Designing a minibinder against a Pseudomonas peptidase A2 domain

A glycine sits in a loop just past the end of a helix on the target, a peptidase A2 domain-containing protein from Pseudomonas. Having no side chain, it leaves the backbone open to a binder, here a helical protein of 85 residues. Nothing described here has been made or assayed; all structures and binding effects are computed.

Target sequence: MRPRAVIDDNVVRIKFLNGNGTLSDSPEELEKVPVIEVLMEQAGPDGNIIQAGRAMALVDTGADHFAMDRSFAERCGFIPAGTTTPSGVGGFVENANYYDLTWRVTTNGGEKIFRSRFVAVPLKETGREYQAIFGMTFVHKGRLLMDSKTSEYIFEFN

Starting binder sequence: SNLYILAKQYFILNILLQELEKYEDGPHGKEVKRLIEEIRKLRDAIVPLVQKKEDSEEVRKKIVEKIEEVVEFLEKAKKEEEEAQ

The predicted pose of the binder on its target:
């Protein structure tokens, strides 16, 4: 028997982000993309949070890894953990920064907290309204359900 | 800790860059572009210090001095802009 997402403590609802930046509960209109809202945090050397920013993260099964909008990372003041080689990372940009960040997501039962590496990519300057891409590395942390018959759009963490 | 100060200086320098860019095409454009270059250099110098968990009082002091210089410039530029309205 599969647990229903509404009942489970580890569930986050997937929202749909429009091209104009508004959110909805269903993908009935064109140009809507599935997102979750997360809080990105960077801890300092002593473990205290030094920078944070709220982001809409695209749930993207067509991507392998985590990425973050480079202008968002700069606005939040996140400090790079390193840079890519001159040939780039993931084919997006040469000399891209990458960031080691904590991200938090609110579930039915509380918060889930993870650490991931984000490669900086140009999202805002190419017209996207989301600040992060959560690829298959994210999807492997649980179960993605997108069911138009039952109107269930959720991610359940393991 | 002094590494925490460096991290906050990094954030402040990014804010100052954003404010300076507003004046890049104005009457002080050459000075603004110089300040932007100097701020970027100092900001980028913070990155390896934080990554290696190594403090540098010399770098922190240079950053404080540059922040003060840029803040003074921005205050003058804002005042000039308001008086021109």
């Amino acid at each position: 028997m599969r647990p229903r997402a509404v009942i489970d403590d580890n569930v986050v609802r997937i929202k749909f982000l429009n091209g104009n930046g508004t959110l909805s509960d269903s993908p009935e209109e064109l140009e809507k993309v599935p997102v979750i809202e997360v809080l990105m945090e960077q801890a300092g050397p002593d473990g205290n949070i030094i920078q944070a920013g709220r982001a809409m993260a695209l749930v993207d099964t067509g991507a392998d890894h985590f990425a973050m909008d480079r202008s968002f990372a700069e606005r939040c003041g996140f400090i790079p953990a390193g840079t890519t080689t001159p040939s780039g990372v993931g084919g997006f940009v040469e000399n891209a920064n990458y960031y080691d960040l904590t991200w938090r997501v609110t579930t039915n039962g509380g918060e889930k907290i993870f650490r991931s590496r984000f490669v900086a990519v140009p999202l805002k300057e190419t017209g996207r309204e989301y600040q992060a891409i959560f690829g298959m590395t994210f999807v492997h942390k649980g179960r993605l359900l997108m069911d138009s018959k039952t109107s269930e759009y959720i991610f359940e963490f393991n | 800790s002094n590494l925490y100060i460096l991290a906050k200086q990094y954030f402040i320098l990014n804010i100052l860059l954003q404010e300076l860019e507003k004046y890049e095409d104005g009457p002080h454009g050459k000075e603004v572009k110089r300040l932007i270059e100097e701020i970027r250099k100092l900001r980028d110098a913070i990155v390896p210090l934080v990554q290696k968990k190594e403090d540098s009082e010399e770098v922190r002091k240079k950053i404080v001095e540059k922040i003060e210089e840029v803040v003074e410039f921005l205050e003058k530029a804002k005042k000039e802009e308001e008086e021109a309205q």

That glycine is Gly77. Before it lies the target helix bearing Ser71, Glu74, Arg75 and Cys76, and after it come Phe78, Ile79, Pro80 and Ala81. Target Pro45, Ile50 and Gln51 form another part of the site.

On the binder's first helix, Leu3 rests on Pro45, and Tyr4, Ala7 and Lys8 gather around Ile50. Ala7 makes a backbone hydrogen bond to target Gln51, and Lys8 bonds to the backbone of Ile50. Tyr10 covers Gly77, Ile79 and Pro80, while Phe11 lies against target Gln51, Cys76 and Gly77. On the second helix, Val50 touches Ile79, and the binder's own Gln51 hydrogen-bonds to the backbone of Pro80 and Ala81. Mutations always refer to the binder, and each design is built from and compared with the best design so far.

The first design combines L3N and Y10F, and predicted affinity decreases. Leu3 offers target Pro45 a nonpolar surface, which asparagine replaces with a polar amide. Phenylalanine keeps the ring that Tyr10 lays over target Gly77, Ile79 and Pro80, but lacks its hydroxyl. The binder cannot be placed reliably, so the new contacts are unknown, and either mutation could be responsible.

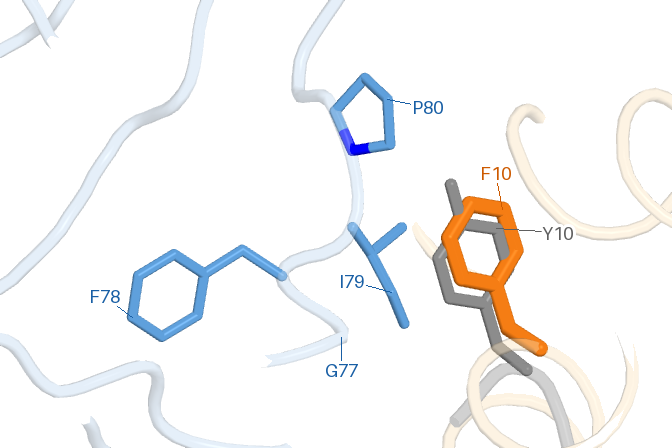
Y10F beside target Gly77, Phe78, Ile79 and Pro80, with the old side chain gray, the new one orange and the target's residues blue. The close-ups each come from a single predicted structure, whose polar contacts are dashed; some don't hold up in repeat predictions, and the text doesn't count them.

With Y10E alone, the modelled interaction gets weaker. A broad ring gives way to a carboxylate opposite target Gly77, Ile79 and Pro80. No dependable pose emerges, but these residues offer no countercharge, so glutamate probably sacrifices packing for little return.

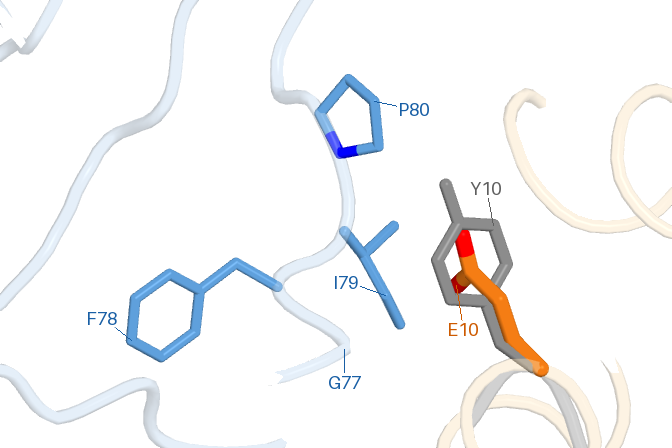
Y10E, laid onto the earlier design's pose, with target Gly77, Phe78, Ile79 and Pro80.

L3R gives lower predicted affinity. Leucine's compact hydrocarbon is a natural partner for the ring of target Pro45, whereas arginine is long, flexible and charged. The binder's position becomes uncertain, so a preference for nonpolar packing here is only an inference.

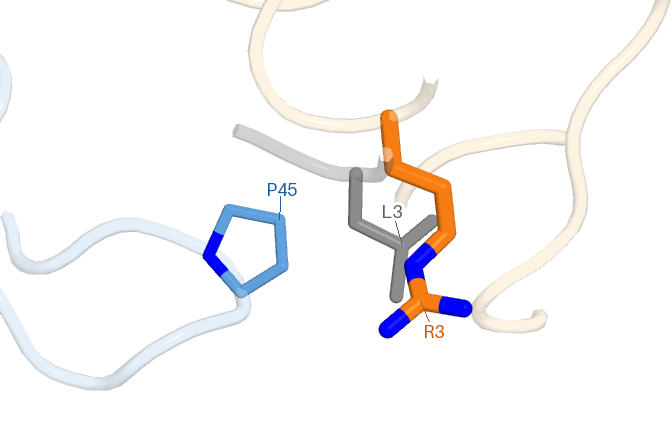
L3R next to target Pro45.

Y4F leaves predicted affinity about the same. Both rings lie against target Ile50, suggesting that the hydroxyl contributes little. The best design so far keeps Tyr4.

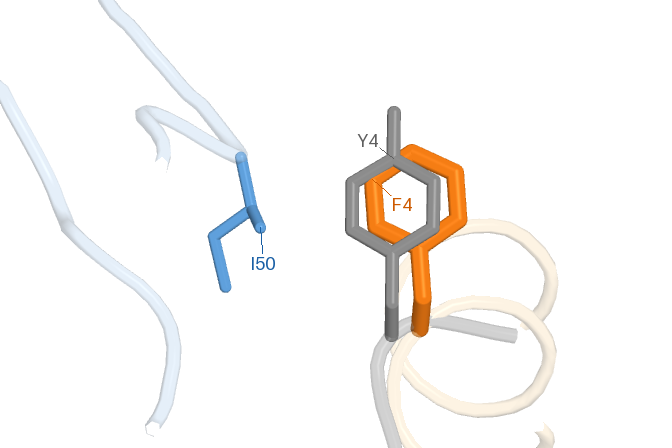
Y4F next to target Ile50.

Next comes Q18F, and predicted affinity increases. Gln18, farther along the first helix, only grazes target Glu74 and Arg75, while phenylalanine settles against both. Charged residues have hydrocarbon stretches behind their tips, and covering these may explain the gain. This becomes the best design so far.

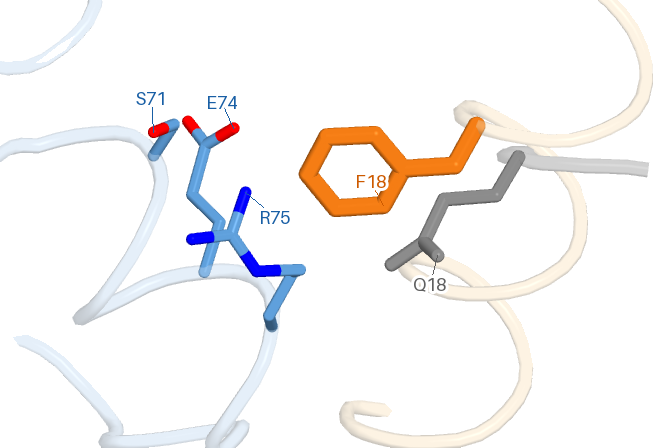
Q18F with target Ser71, Glu74 and Arg75.

When F18Y and V50K are made together, the modelled interaction gets much weaker. One adds a hydroxyl to the ring on target Glu74 and Arg75; the other puts a charge where Val50 meets target Ile79. Lysine seems a poor partner for isoleucine, but there is no trustworthy pose, and the two effects cannot be separated.

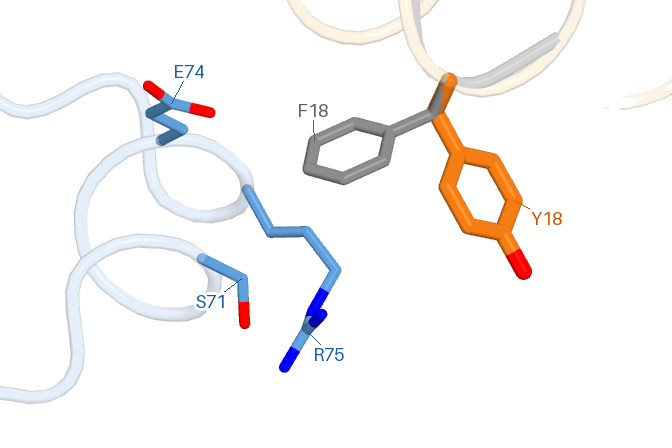
F18Y, laid onto the earlier design's pose, with target Ser71, Glu74 and Arg75.

Predicted affinity decreases with F11S. In the best design so far, Phe11 rests on target Cys76 and Gly77, at the end of the helix. Serine may be too short to cover them, though the pose is too uncertain to confirm this.

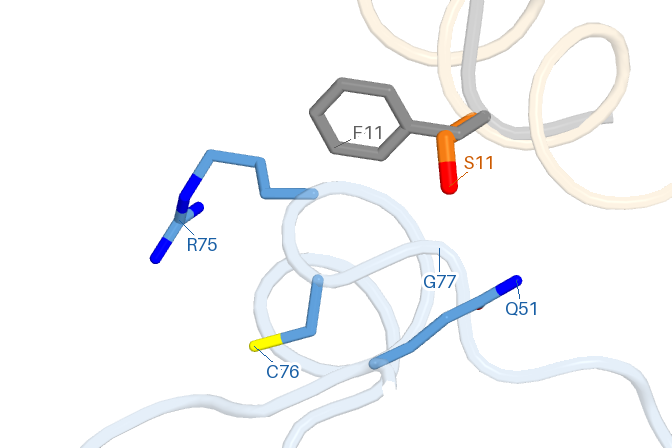
F11S with target Gln51, Arg75, Cys76 and Gly77.

F11K, at the same position, makes predicted affinity much higher. Lysine still lies against target Cys76 and Gly77, and the differences appear elsewhere. Binder Asn14 gains a hydrogen bond to the backbone of Glu74, and Phe18 extends to Ser71, although binder Gln51 stops packing against Ala81. Perhaps lysine's slender chain supplies the reach serine lacks while letting the helix settle better than a rigid ring does. Its amino group might also suit the exposed carbonyls at the end of the target helix, though no such bond appears. Lys11 joins Phe18 in the best design so far.

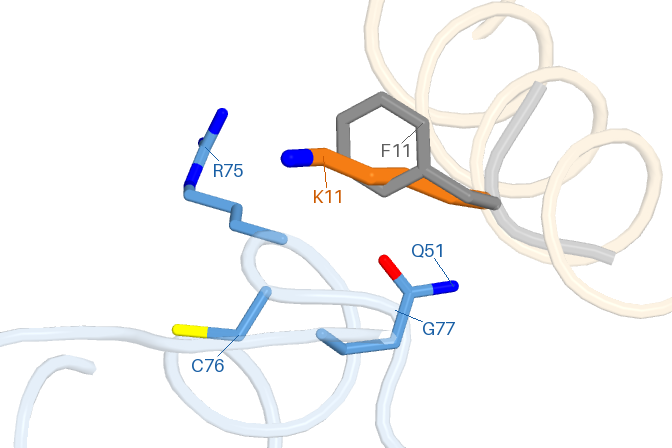
F11K with target Gln51, Arg75, Cys76 and Gly77.

Pairing K11R with R43V sharply decreases predicted affinity. Arginine keeps the positive charge but brings a broader tip toward target Cys76 and Gly77. On the second helix, valine removes a charged side chain that brushes target Glu74. The complex is not modelled with confidence, and the loss cannot be assigned to either mutation.

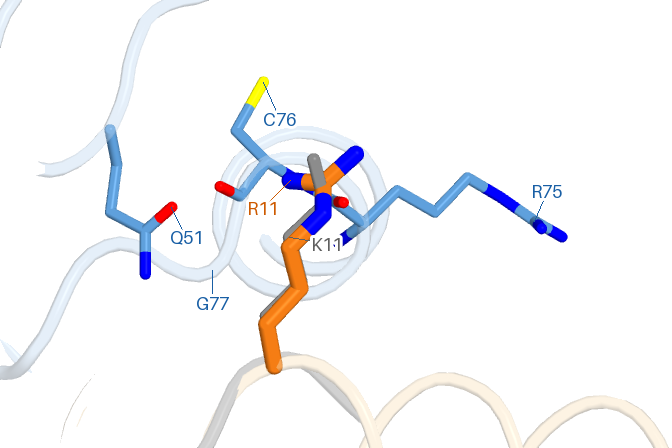
K11R, laid onto the earlier design's pose, with target Gln51, Arg75, Cys76 and Gly77.

The modelled interaction gets weaker with V47L. Val47, on the second helix, touches target Ile79 and Pro80, but leucine retains only Pro80. Binder Val50 also loses Ile79, and binder Gln51 loses its hydrogen bond to the Ala81 backbone. The longer side chain probably nudges the helix off this stretch of the target.

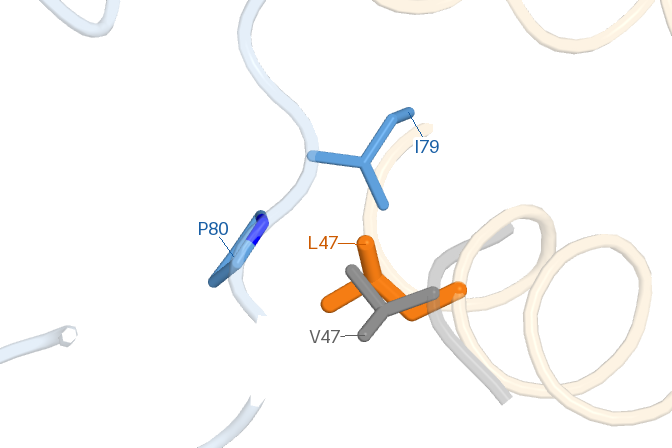
V47L with target Ile79 and Pro80.

A design carrying Y10E and F18Y has much lower predicted affinity and no reliable placement. It removes the ring over target Gly77, Ile79 and Pro80 and adds a hydroxyl to the ring against Ser71, Glu74 and Arg75. Y10E has already weakened the modelled interaction by itself, so this says little about tyrosine at position 18.

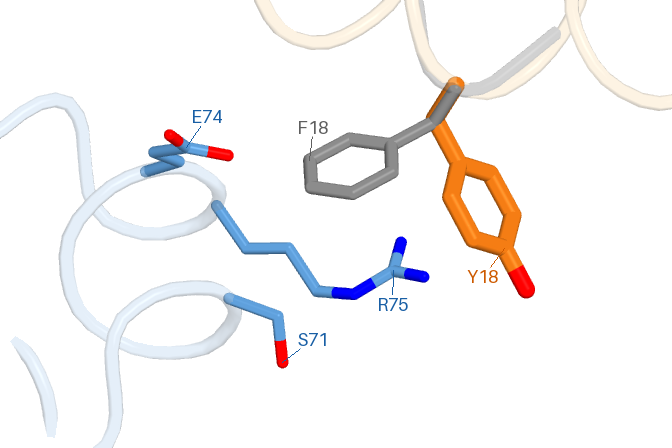
F18Y, laid onto the earlier design's pose, with target Ser71, Glu74 and Arg75.

With R43K, predicted affinity decreases steeply. Arg43 only skims target Glu74, and lysine makes no lasting contact with the target, while binder Ala7 picks up packing against Ile50. Arginine's longer reach toward the glutamate may matter, but the contacts do not explain so large a loss.

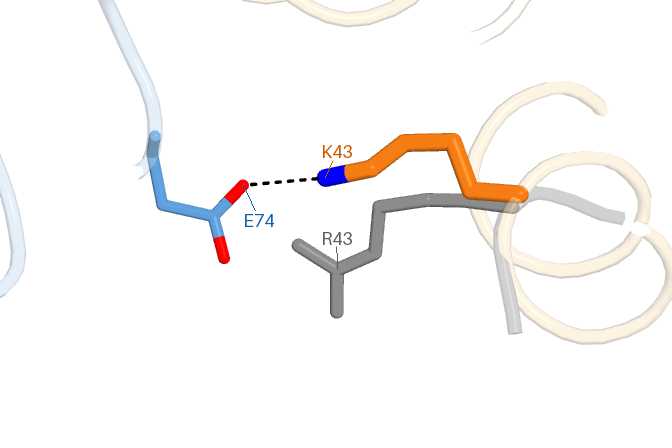
R43K near target Glu74.

Q51D makes the modelled interaction much weaker. Binder Gln51 hydrogen-bonds to the backbone of target Pro80 and Ala81. Aspartate is shorter, normally cannot donate a hydrogen bond, and would be repelled by carbonyl oxygens. That is a plausible cause, although the binder has no well-defined pose in which to check it.

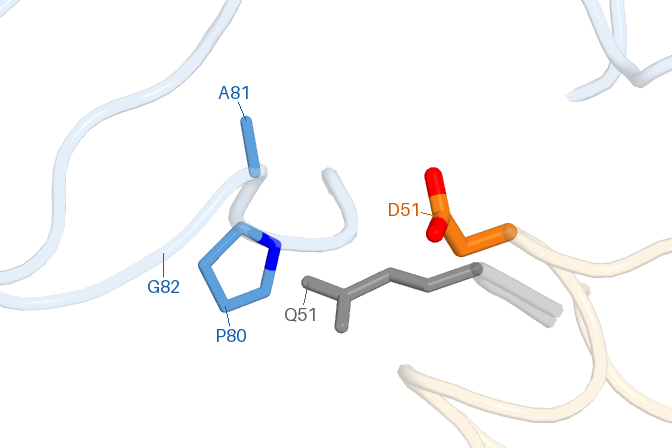
Q51D with target Pro80, Ala81 and Gly82.

I15L and Q51H come together, and predicted affinity increases greatly. Ile15, on the first helix, has no stable contact with the target, whereas leucine, branching farther from the backbone, reaches Arg75. Histidine, a potential donor like glutamine, keeps the hydrogen bond to the backbone of target Pro80 and trades the bond to Ala81 for packing against it. Either or both could supply the gain, and both enter the best design so far.

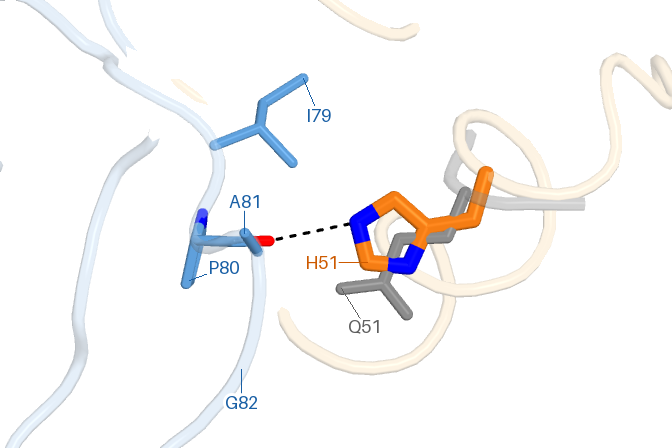
Q51H with target Ile79, Pro80, Ala81 and Gly82.

Combining K11R with N14T leaves predicted affinity much lower. Arg11 keeps target Cys76 and Gly77 and also touches target Gln51, and Arg43 gains a salt bridge with Glu74. Thr14, however, touches Glu74 without asparagine's hydrogen bond to its backbone. Lys8 loses a hydrogen bond to target Gln51, Leu15 leaves Arg75, and Phe18 leaves Ser71. The first helix seems to sit differently, through either mutation or both, and a new salt bridge does not make up for it.

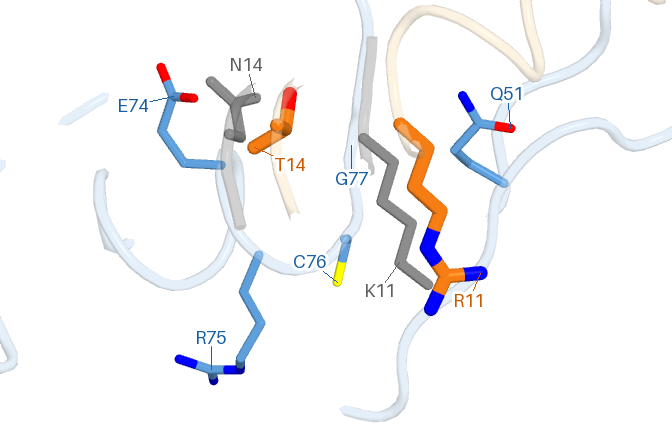
K11R and N14T with target Gln51, Glu74, Arg75, Cys76 and Gly77.

Under N14V alone, the modelled interaction gets far weaker. Valine touches target Glu74 but its side chain cannot hydrogen-bond to the backbone there. Again Leu15 loses Arg75 and Phe18 loses Ser71, this time with Lys11 unchanged. Asn14 therefore appears to hold its neighbors in position. Valine and threonine also branch close to the backbone, which is less comfortable in a helix and may add to the cost.

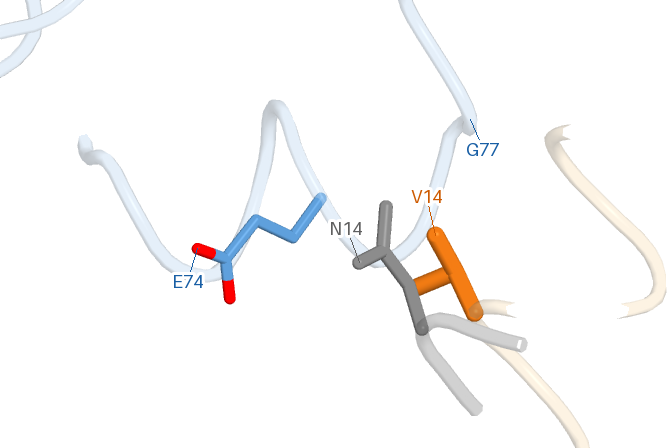
N14V with target Glu74 and Gly77.

F18M brings no appreciable change in predicted affinity. Methionine gives up target Ser71 but still covers Glu74 and Arg75, suggesting that a sizeable nonpolar side chain matters more than an aromatic ring. Phe18 stays.

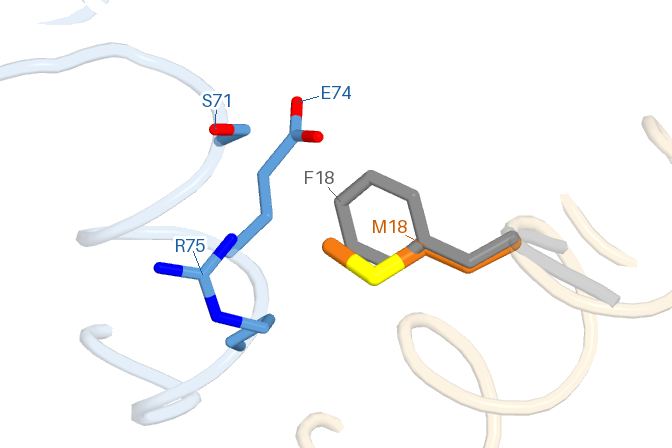
F18M with target Ser71, Glu74 and Arg75.

The best design overall carries F11K, I15L, Q18F and Q51H. Its interface is modelled with confidence, and its predicted affinity is much higher than that of the starting design.

Final binder sequence: SNLYILAKQYKILNLLLFELEKYEDGPHGKEVKRLIEEIRKLRDAIVPLVHKKEDSEEVRKKIVEKIEEVVEFLEKAKKEEEEAQ

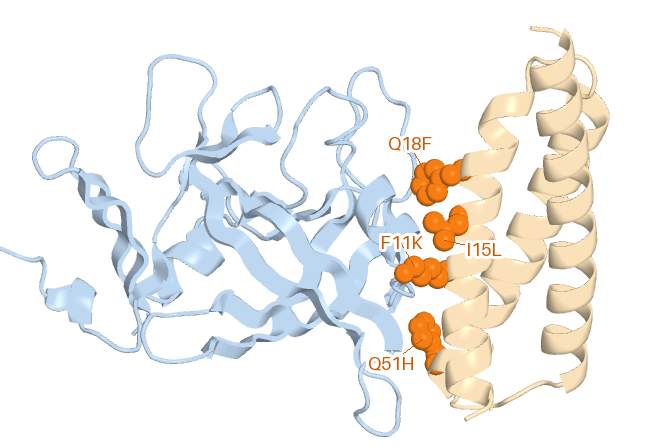
The whole final complex, with the target pale blue, the binder pale orange and the side chains that differ from the start shown as orange spheres.

Along the target helix, the predictions favor lysine at binder position 11 against Cys76 and Gly77, asparagine at 14 bonding to the Glu74 backbone, and phenylalanine or methionine at 18 over Glu74 and Arg75. They also favor keeping Arg43 near Glu74, for unclear reasons. Along the stretch from Gly77 to Ala81, they favor the ring of Tyr10, compact valines at 47 and 50, and a side chain at 51 that can donate a hydrogen bond to the backbone. Histidine there and leucine at 15, against Arg75, are supported as a pair. Leu3 suits target Pro45, either tyrosine or phenylalanine at 4 suits Ile50, and Ala7 and Lys8, never varied, supply hydrogen bonds nearby.

The predictions argue against arginine at 3, an acid at 10 or 51, serine at 11, valine at 14, lysine at 43 and leucine at 47. Asn3, Phe10, Arg11, Thr14, Tyr18, Val43 and Lys50 appear only in paired mutations that lower predicted affinity, so their individual effects remain open. Overall, the predictions favor side chains sized to fit the target's nonpolar surfaces, with polar groups placed to meet its exposed backbone.